The starting design is a nanobody modelled against a glutathione peroxidase from an unclassified Phenylobacterium, possibly just one domain of that protein. It meets the target with all three CDRs and part of its framework.

Target sequence: MSEETPPALPDRLSVDPNSPYYDADVLQRNVGVRFKGQDKTNVEEYCVSEGWVRLAVGNSKDRHGNALTMKLQGPVEPYYREG

Starting design: DVQLQESGGGLVQAGGSLRLSCAASGSILDWKLLGWWRQAPGKEREFVARIESNGIIKLADSVKGRFTISIDSAENTLALQMNRLKPEDTAVYYCFAARLRGYWGQGTQVTVSS

Predicted complex (target, then binder):
């Protein structure tokens, strides 16, 4: 009951509803991700402590209907976007 | 860039109904999370409703039983049906669409007179 404000940003967050790191309460709060100091608009998952992002590769899907993604290592800074 | 456009706002008497629509760039079904937030003057923006890519719907307690969120795939829009409107529903209503990164619409004014 107590969480009418946005939750603290998690260490790891995924857009995949089948992932244990999926969190719709966080996702509804306009999340941005900086990776190596650059805003990335195609992030599908991030992990701060392990230092990686998973990026969508265009609009392509694999044979199972999942977005094609690639995992890149580096410093990750998630934040709630203004607005 | 992503563009979201709300429509359907206006002035309505208490007890009335309005239907809001939100058109987004591209296909509405490609978004991972879609929703509505609202902001009354002098207040923080507050959650109203969301629909997730797996079909799960969440509504704020204050609107349960009165508001319905849906996707209109024929119109390629997100919709919010608002019934039994009260003066406290008066606000600017914002469409929200996200993969991980989210985007807000410009807002549409809903005014409910007593």
């Amino acid at each position: 009951m107590s969480e009418e404000t946005p939750p603290a940003l998690p260490d790891r967050l995924s857009v995949d509803p089948n992932s244990p790191y999926y969190d719709a309460d966080v996702l509804q709060r306009n999340v941005g991700v900086r990776f190596k100091g650059q805003d990335k608009t195609n992030v599908e998952e991030y992990c701060v402590s392990e230092g990686w992002v998973r990026l969508a590769v265009g609009n392509s899907k694999d044979r199972h209907g999942n977005a094609l993604t690639m995992k890149l290592q580096g410093p990750v800074e998630p934040y709630y976007r203004e607005g | 860039d992503v563009q979201l456009q709300e429509s359907g706002g206006g002035l309505v008497q208490a007890g009335g109904s309005l239907r809001l629509s939100c058109a987004a760039s591209g296909s509405i079904l490609d978004w991972k999370l879609l929703g509505w937030w609202r902001q009354a003057p002098g207040k923080e923006r507050e959650f109203v409703a969301r629909i997730e890519s797996n079909g799960i719907i969440k509504l704020a307690d204050s609107v349960k039983g009165r508001f319905t969120i849906s996707i209109d795939s024929a119109e390629n829009t997100l919709a919010l049906q608002m019934n039994r409107l009260k003066p406290e529903d008066t606000a600017v209503y914002y469409c929200f669409a996200a993969r991980l990164r989210g985007y807000w619409g410009q807002g549409t004014q809903v005014t409910v007179s007593s």

Every structure here is computed, and every statement about binding is a prediction drawn from a modelled interface, with nothing measured. Residues are numbered sequentially along each chain, without an antibody numbering scheme.

The binder's L33, R50 and F96 gather around a short target helix carrying A24, D25, L27 and Q28. In CDR3, L100 rests in a hydrophobic patch beside that helix, while R101 and G102 lie against the target's R81. Each variant makes one swap in the baseline, the best design so far.

R50->W changes a CDR2 arginine that packs on the target's A24, forms a salt bridge with D25 and hydrogen-bonds to Q28. For this swap, the model expects binding to fall. Tryptophan lies against D25 and Q28 without those polar bonds, and the binder's L33, F47 and K58 each lose a contact with the helix. The bulky double ring may disturb how its neighbours sit.

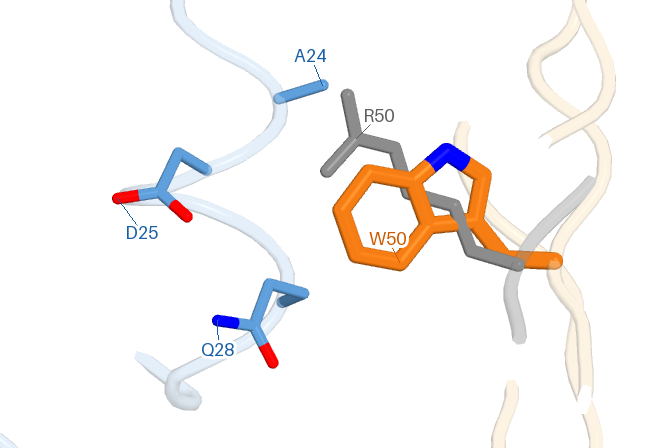
R50->W beside the target's A24, D25 and Q28, with the old side chain gray, the new one orange and target residues blue. Only one of the repeated predictions is pictured each time, with dashes for its possible hydrogen bonds; the description keeps to bonds found in a majority of the models.

A98->V alters a CDR3 alanine that only grazes the target's L27. From what the model says, it likely diminishes binding. Valine does pack on L27, but the binder's L33 loses that same partner and G102 loses its backbone hydrogen bond to the target's N30. The added bulk seems to cost more nearby than it gains.

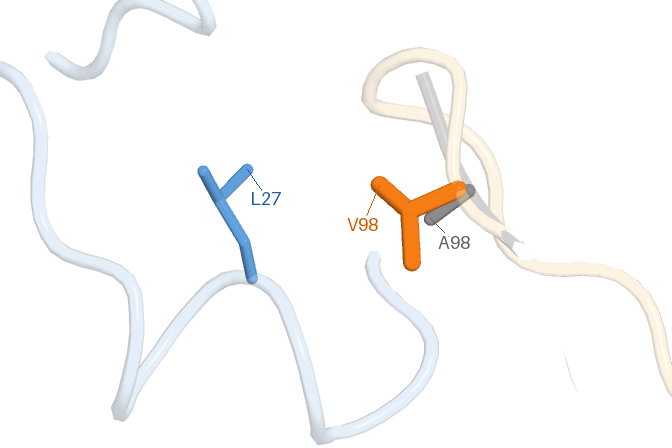
A98->V beside the target's L27.

F96->L replaces a CDR3 ring that rests on the target's Q28 and N30. Against the target, this variant is predicted to perform on par with the baseline, so F96 stays. Leucine keeps both contacts, while the binder's G102 gains a backbone hydrogen bond with the target's V31 and W104 packs on N30. An aromatic ring appears dispensable here.

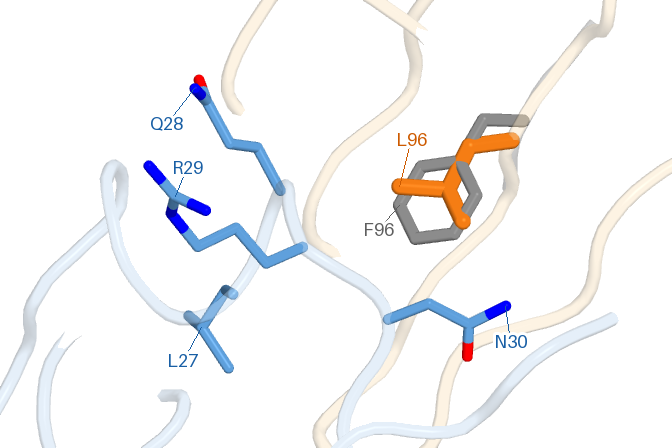
F96->L with the target's Q28 and N30.

L33->I swaps a CDR1 leucine, packed on the target's A24, L27 and Q28, for its isomer. The prediction is tighter binding, and this variant becomes the baseline. Isoleucine touches the same residues, so the contacts alone do not explain the gain. Branching closer to the backbone may fit the helix more snugly.

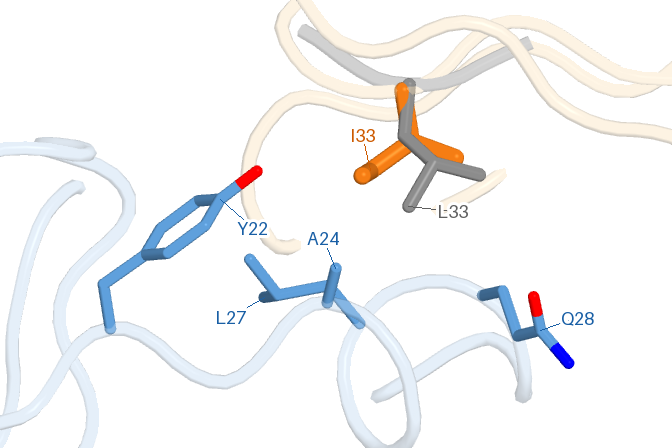
L33->I against the target's A24, L27 and Q28.

L100->P changes the CDR3 leucine nestled among the target's L13, V15, L27, V31, V43 and Y46. Here the model expects binding to fall sharply, and it cannot place the binder with confidence. Proline probably reaches too little of this hydrophobic patch and may also bend the loop.

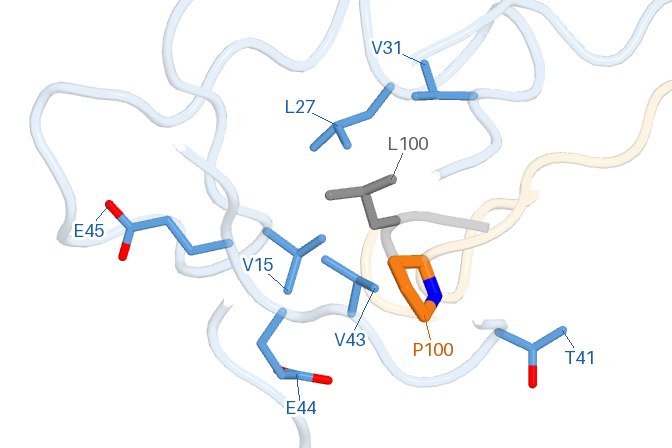
L100->P near the target's V15, L27, V31 and V43.

R50->Y returns to the arginine that pairs with the target's D25, packs on A24 and Q28, and hydrogen-bonds to Q28. By the model's account it likely enhances binding, and Y50 joins I33 in the baseline. Tyrosine simply packs on Q28. The binder's F47 loses Q28, and neither position 50 nor K58 now pairs with D25. Those salt bridges therefore seem optional, and a single ring may fit where tryptophan's larger one does not.

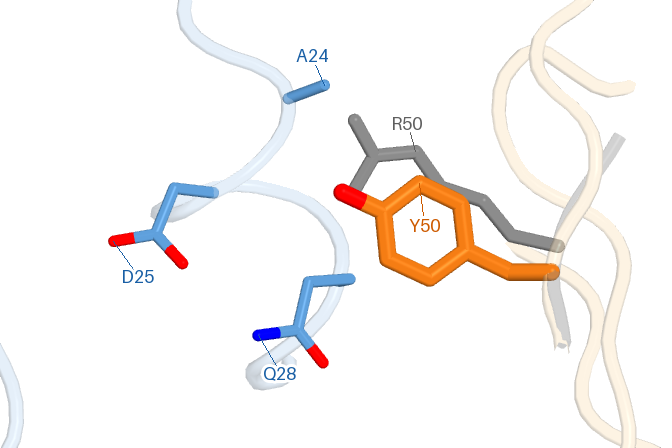
R50->Y beside the target's A24, D25 and Q28.

E52->L replaces a CDR2 glutamate that hydrogen-bonds to the target's Y22 and packs on Y22 and A24. This variant is predicted to perform far worse than the baseline, and no reliable binding arrangement emerges. Leucine offers similar bulk but cannot accept a hydrogen bond, which may be what Y22 requires.

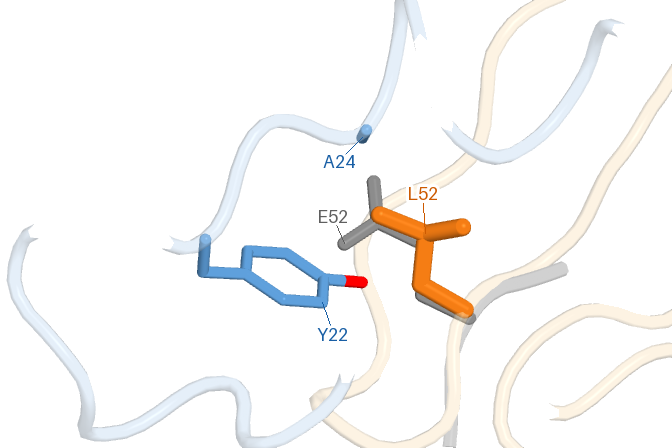
E52->L near the target's Y22 and A24.

G102->Y adds a side chain to the CDR3 glycine whose backbone hydrogen-bonds to the target's N30 and R81. The modelled result is much looser binding, with the binder's position left uncertain. Where the backbone itself comes this close, there is probably little room for a ring.

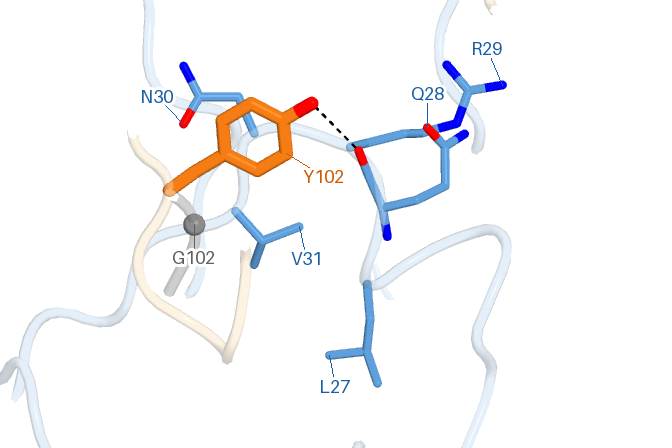
G102->Y near the target's Q28, R29, N30 and V31.

Y50->N puts a small amide in place of the ring resting on the target's Q28. For this swap, the model expects a steep drop in binding. Asparagine hydrogen-bonds to Q28, and the binder's F47 and K58 recover their contacts, though its E44 now sits near the target's like-charged E4. That repulsion may contribute, but the comparison suggests that well-fitted packing on Q28 is worth more than a hydrogen bond to it.

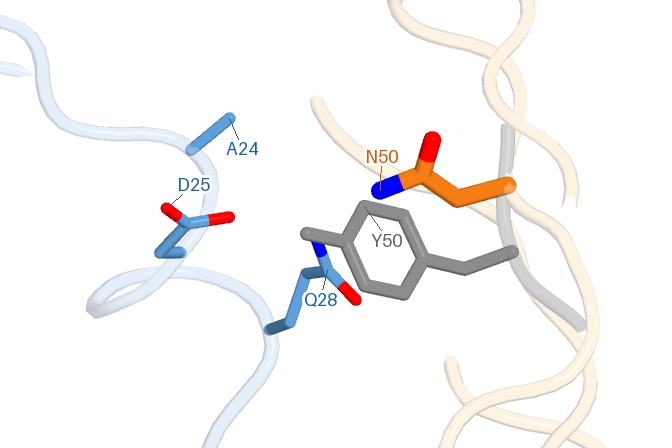
Y50->N beside the target's A24, D25 and Q28.

E52->D shortens by one carbon the glutamate that bonds to the target's Y22 and touches A24. From what the model says, it likely weakens binding severely. Aspartate keeps its hold on Y22 but no longer reaches A24, even as the binder's Y50 picks up A24 and K58 pairs with D25. Taken with the leucine result, this suggests the position needs both glutamate's length and its polar tip.

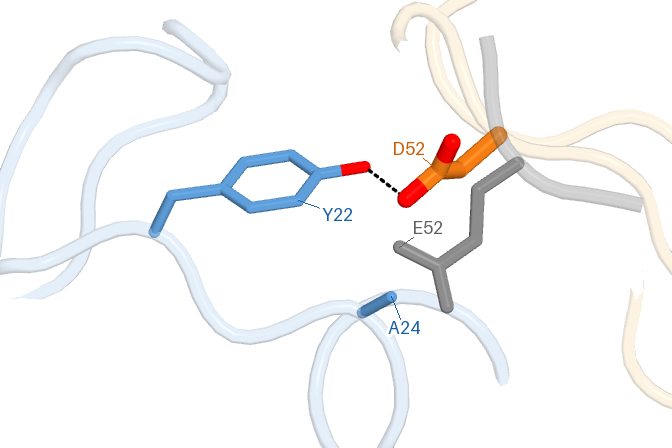
E52->D with the target's Y22 and A24.

I33->A trims the side chain lying on the target's A24, L27 and Q28. The variant is predicted to do far worse than the baseline, and the model finds no convincing way to seat it. A methyl group probably leaves a gap against the helix that leucine or isoleucine fills.

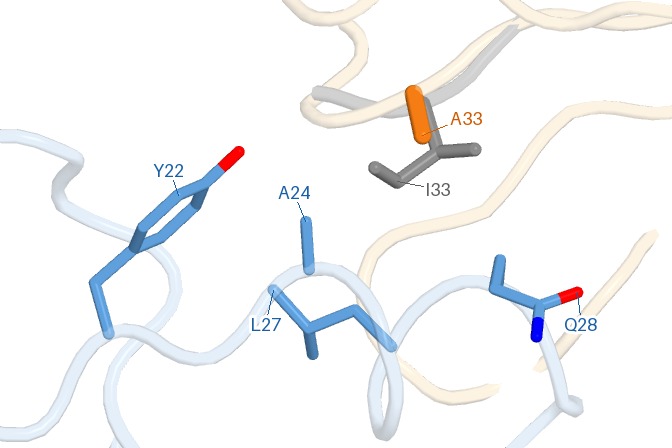
I33->A, with the variant laid onto the earlier design's pose, near the target's A24, L27 and Q28.

K32->R keeps the charge of a CDR1 lysine that packs on the target's V15. The prediction is tighter binding, so R32 enters the baseline. Arginine packs on V15 and P17 and hydrogen-bonds to the backbones of V15 and G65, while the binder's W104 bonds to the backbone of the target's G83. The broad guanidinium group offers several donors, which likely lets it bridge these two target loops.

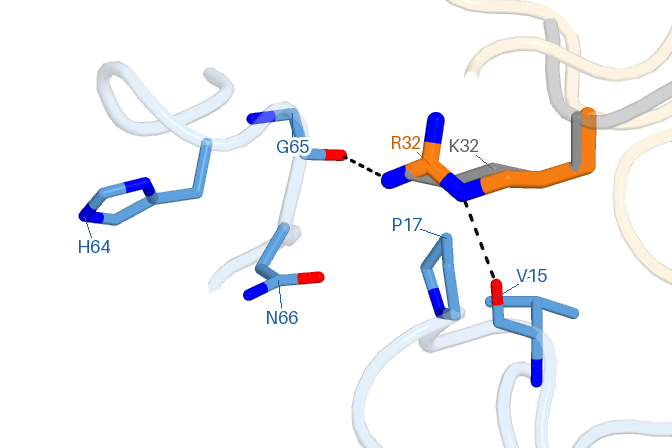
K32->R with the target's V15, P17 and G65.

R101->L concerns a CDR3 arginine that packs on the target's T41 and R81, close to the latter's positive charge. Here the model expects binding to fall substantially. Leucine keeps both packing contacts and removes the repulsion, so the contacts do not account for the loss. A short, purely hydrophobic side chain may suit these polar neighbours poorly.

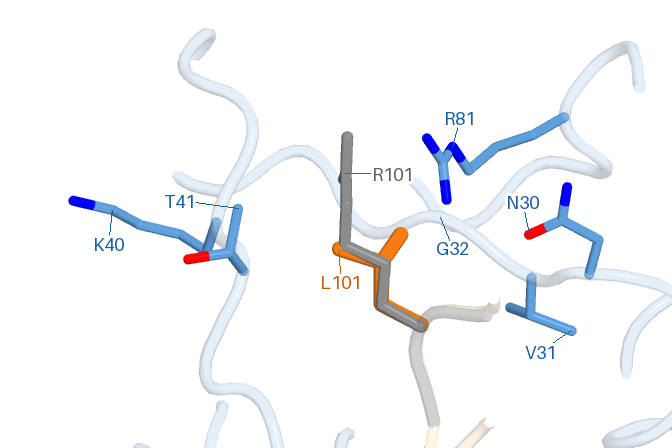
R101->L beside the target's T41 and R81.

R32->G removes the side chain that touches the target's P17 and links the backbones of V15 and G65. According to the model, it likely diminishes binding greatly, and no dependable pose is found. Glycine can provide neither the packing nor those bonds, and it may loosen CDR1 as well.

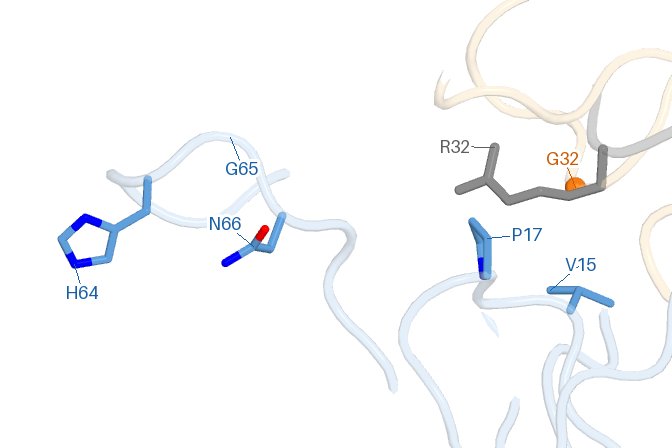
R32->G near the target's V15, P17 and G65.

R32->Y sets a ring in place of that same arginine between the target's V15, P17 and G65. This variant is predicted to perform far below the baseline, again without a trustworthy pose. Bulk alone seems insufficient, perhaps because a rigid ring with one hydroxyl cannot reproduce arginine's reach and hydrogen bonding.

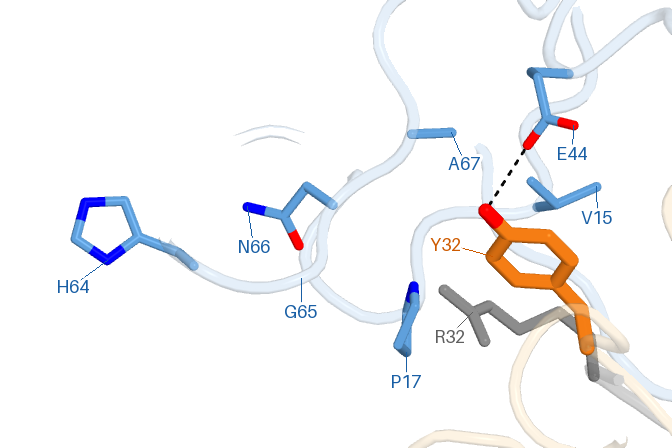
R32->Y near the target's V15, P17, G65 and N66.

R101->Y revisits the arginine lying against the target's T41 and like-charged R81. The modelled binding is tighter, and Y101 is carried into the baseline. Tyrosine keeps both packing contacts and adds a hydrogen bond to R81. Since leucine also removes the charge, the gain more likely comes from pairing a broad ring with a polar group.

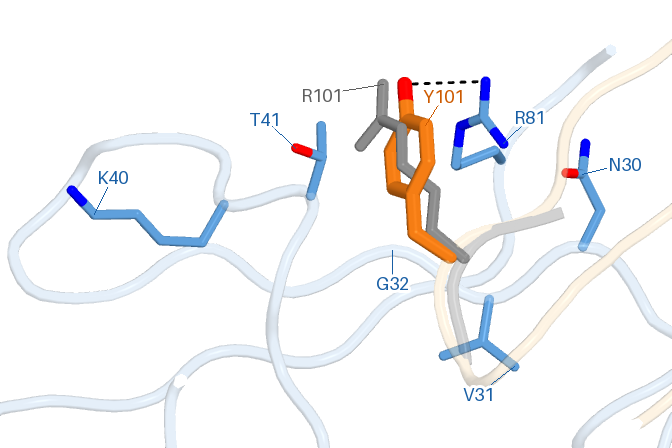
R101->Y beside the target's T41 and R81.

F96->P changes the phenylalanine on the target's Q28 and N30, at the base of CDR3. For this swap, the model expects a large fall in binding and cannot settle on a pose. Leucine serves here, so losing aromaticity is an unlikely cause. Proline is shorter and lacks a backbone NH, and it may distort the strand leading into the loop.

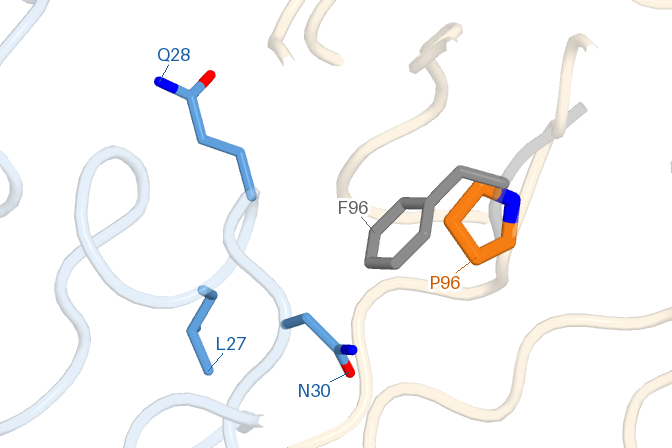
F96->P near the target's L27, Q28 and N30.

G102->P stiffens the glycine whose backbone, in the present baseline, hydrogen-bonds to the target's R81. The model indicates that this likely reduces binding greatly. Proline keeps that bond and packs on the target's N30, but the binder's F96 loses N30, while W37, F47 and Y50 gain contacts with the helix. As tyrosine also fares badly, this spot probably depends on glycine's small size or backbone freedom.

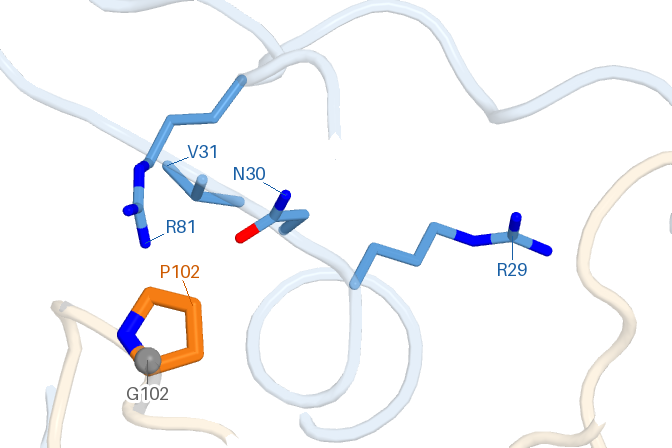
G102->P with the target's N30 and R81.

Y101->N exchanges the ring that packs on the target's T41 and R81, and hydrogen-bonds to R81, for a small amide. This variant is predicted to perform worse than the baseline, so Y101 stays. Asparagine only packs on R81. The binder's L100 shifts from the target's L13 toward G32 and V33, and R32 loses its packing on G65 and a hydrogen bond to N66. Polarity without reach seems to be too little.

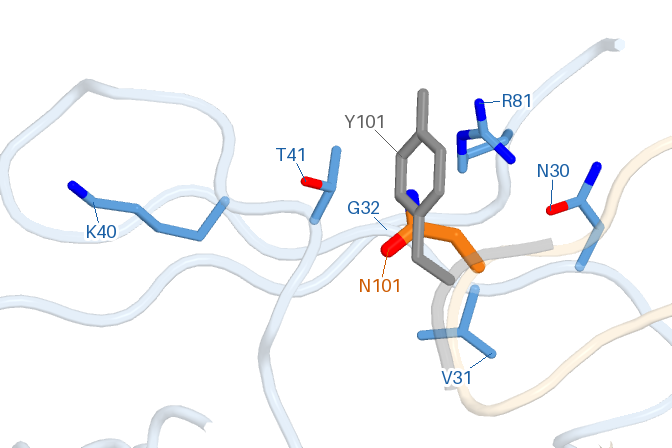
Y101->N beside the target's T41 and R81.

The best design overall is K32->R + L33->I + R50->Y + R101->Y. It is predicted to bind far better than the starting design, and its interface is modelled with confidence.

Final design: DVQLQESGGGLVQAGGSLRLSCAASGSILDWRILGWWRQAPGKEREFVAYIESNGIIKLADSVKGRFTISIDSAENTLALQMNRLKPEDTAVYYCFAARLYGYWGQGTQVTVSS

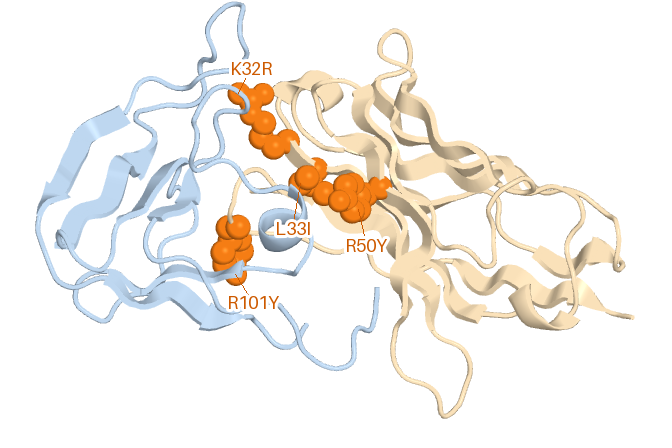
The whole final complex, with the target pale blue, the binder pale orange and the side chains that differ from the start as orange spheres.

For this target, the predictions favor a hydrophobic core with well-placed polar groups around it. The binder's L100 should fill the patch formed by the target's L13, V15, L27, V31 and V43. The target's helix is best met by isoleucine at binder position 33, tyrosine at 50, and phenylalanine or leucine at 96. Around that core, the model prefers arginine at 32 to bond to the backbones of the target's V15 and G65, glutamate at 52 to reach Y22 and A24, and tyrosine at 101 to pack on T41 and bond to R81.

The predictions also favor keeping the binder's A98 and G102 small and avoiding proline at 96, 100 and 102. They argue against shrinking the side chains at 32, 33, 50, 52 or 101, and against tryptophan at 50, tyrosine at 32 or leucine at 52. Salt bridges to the target's D25 appear expendable, and a new contact seems to help only when the surrounding fit can accommodate it.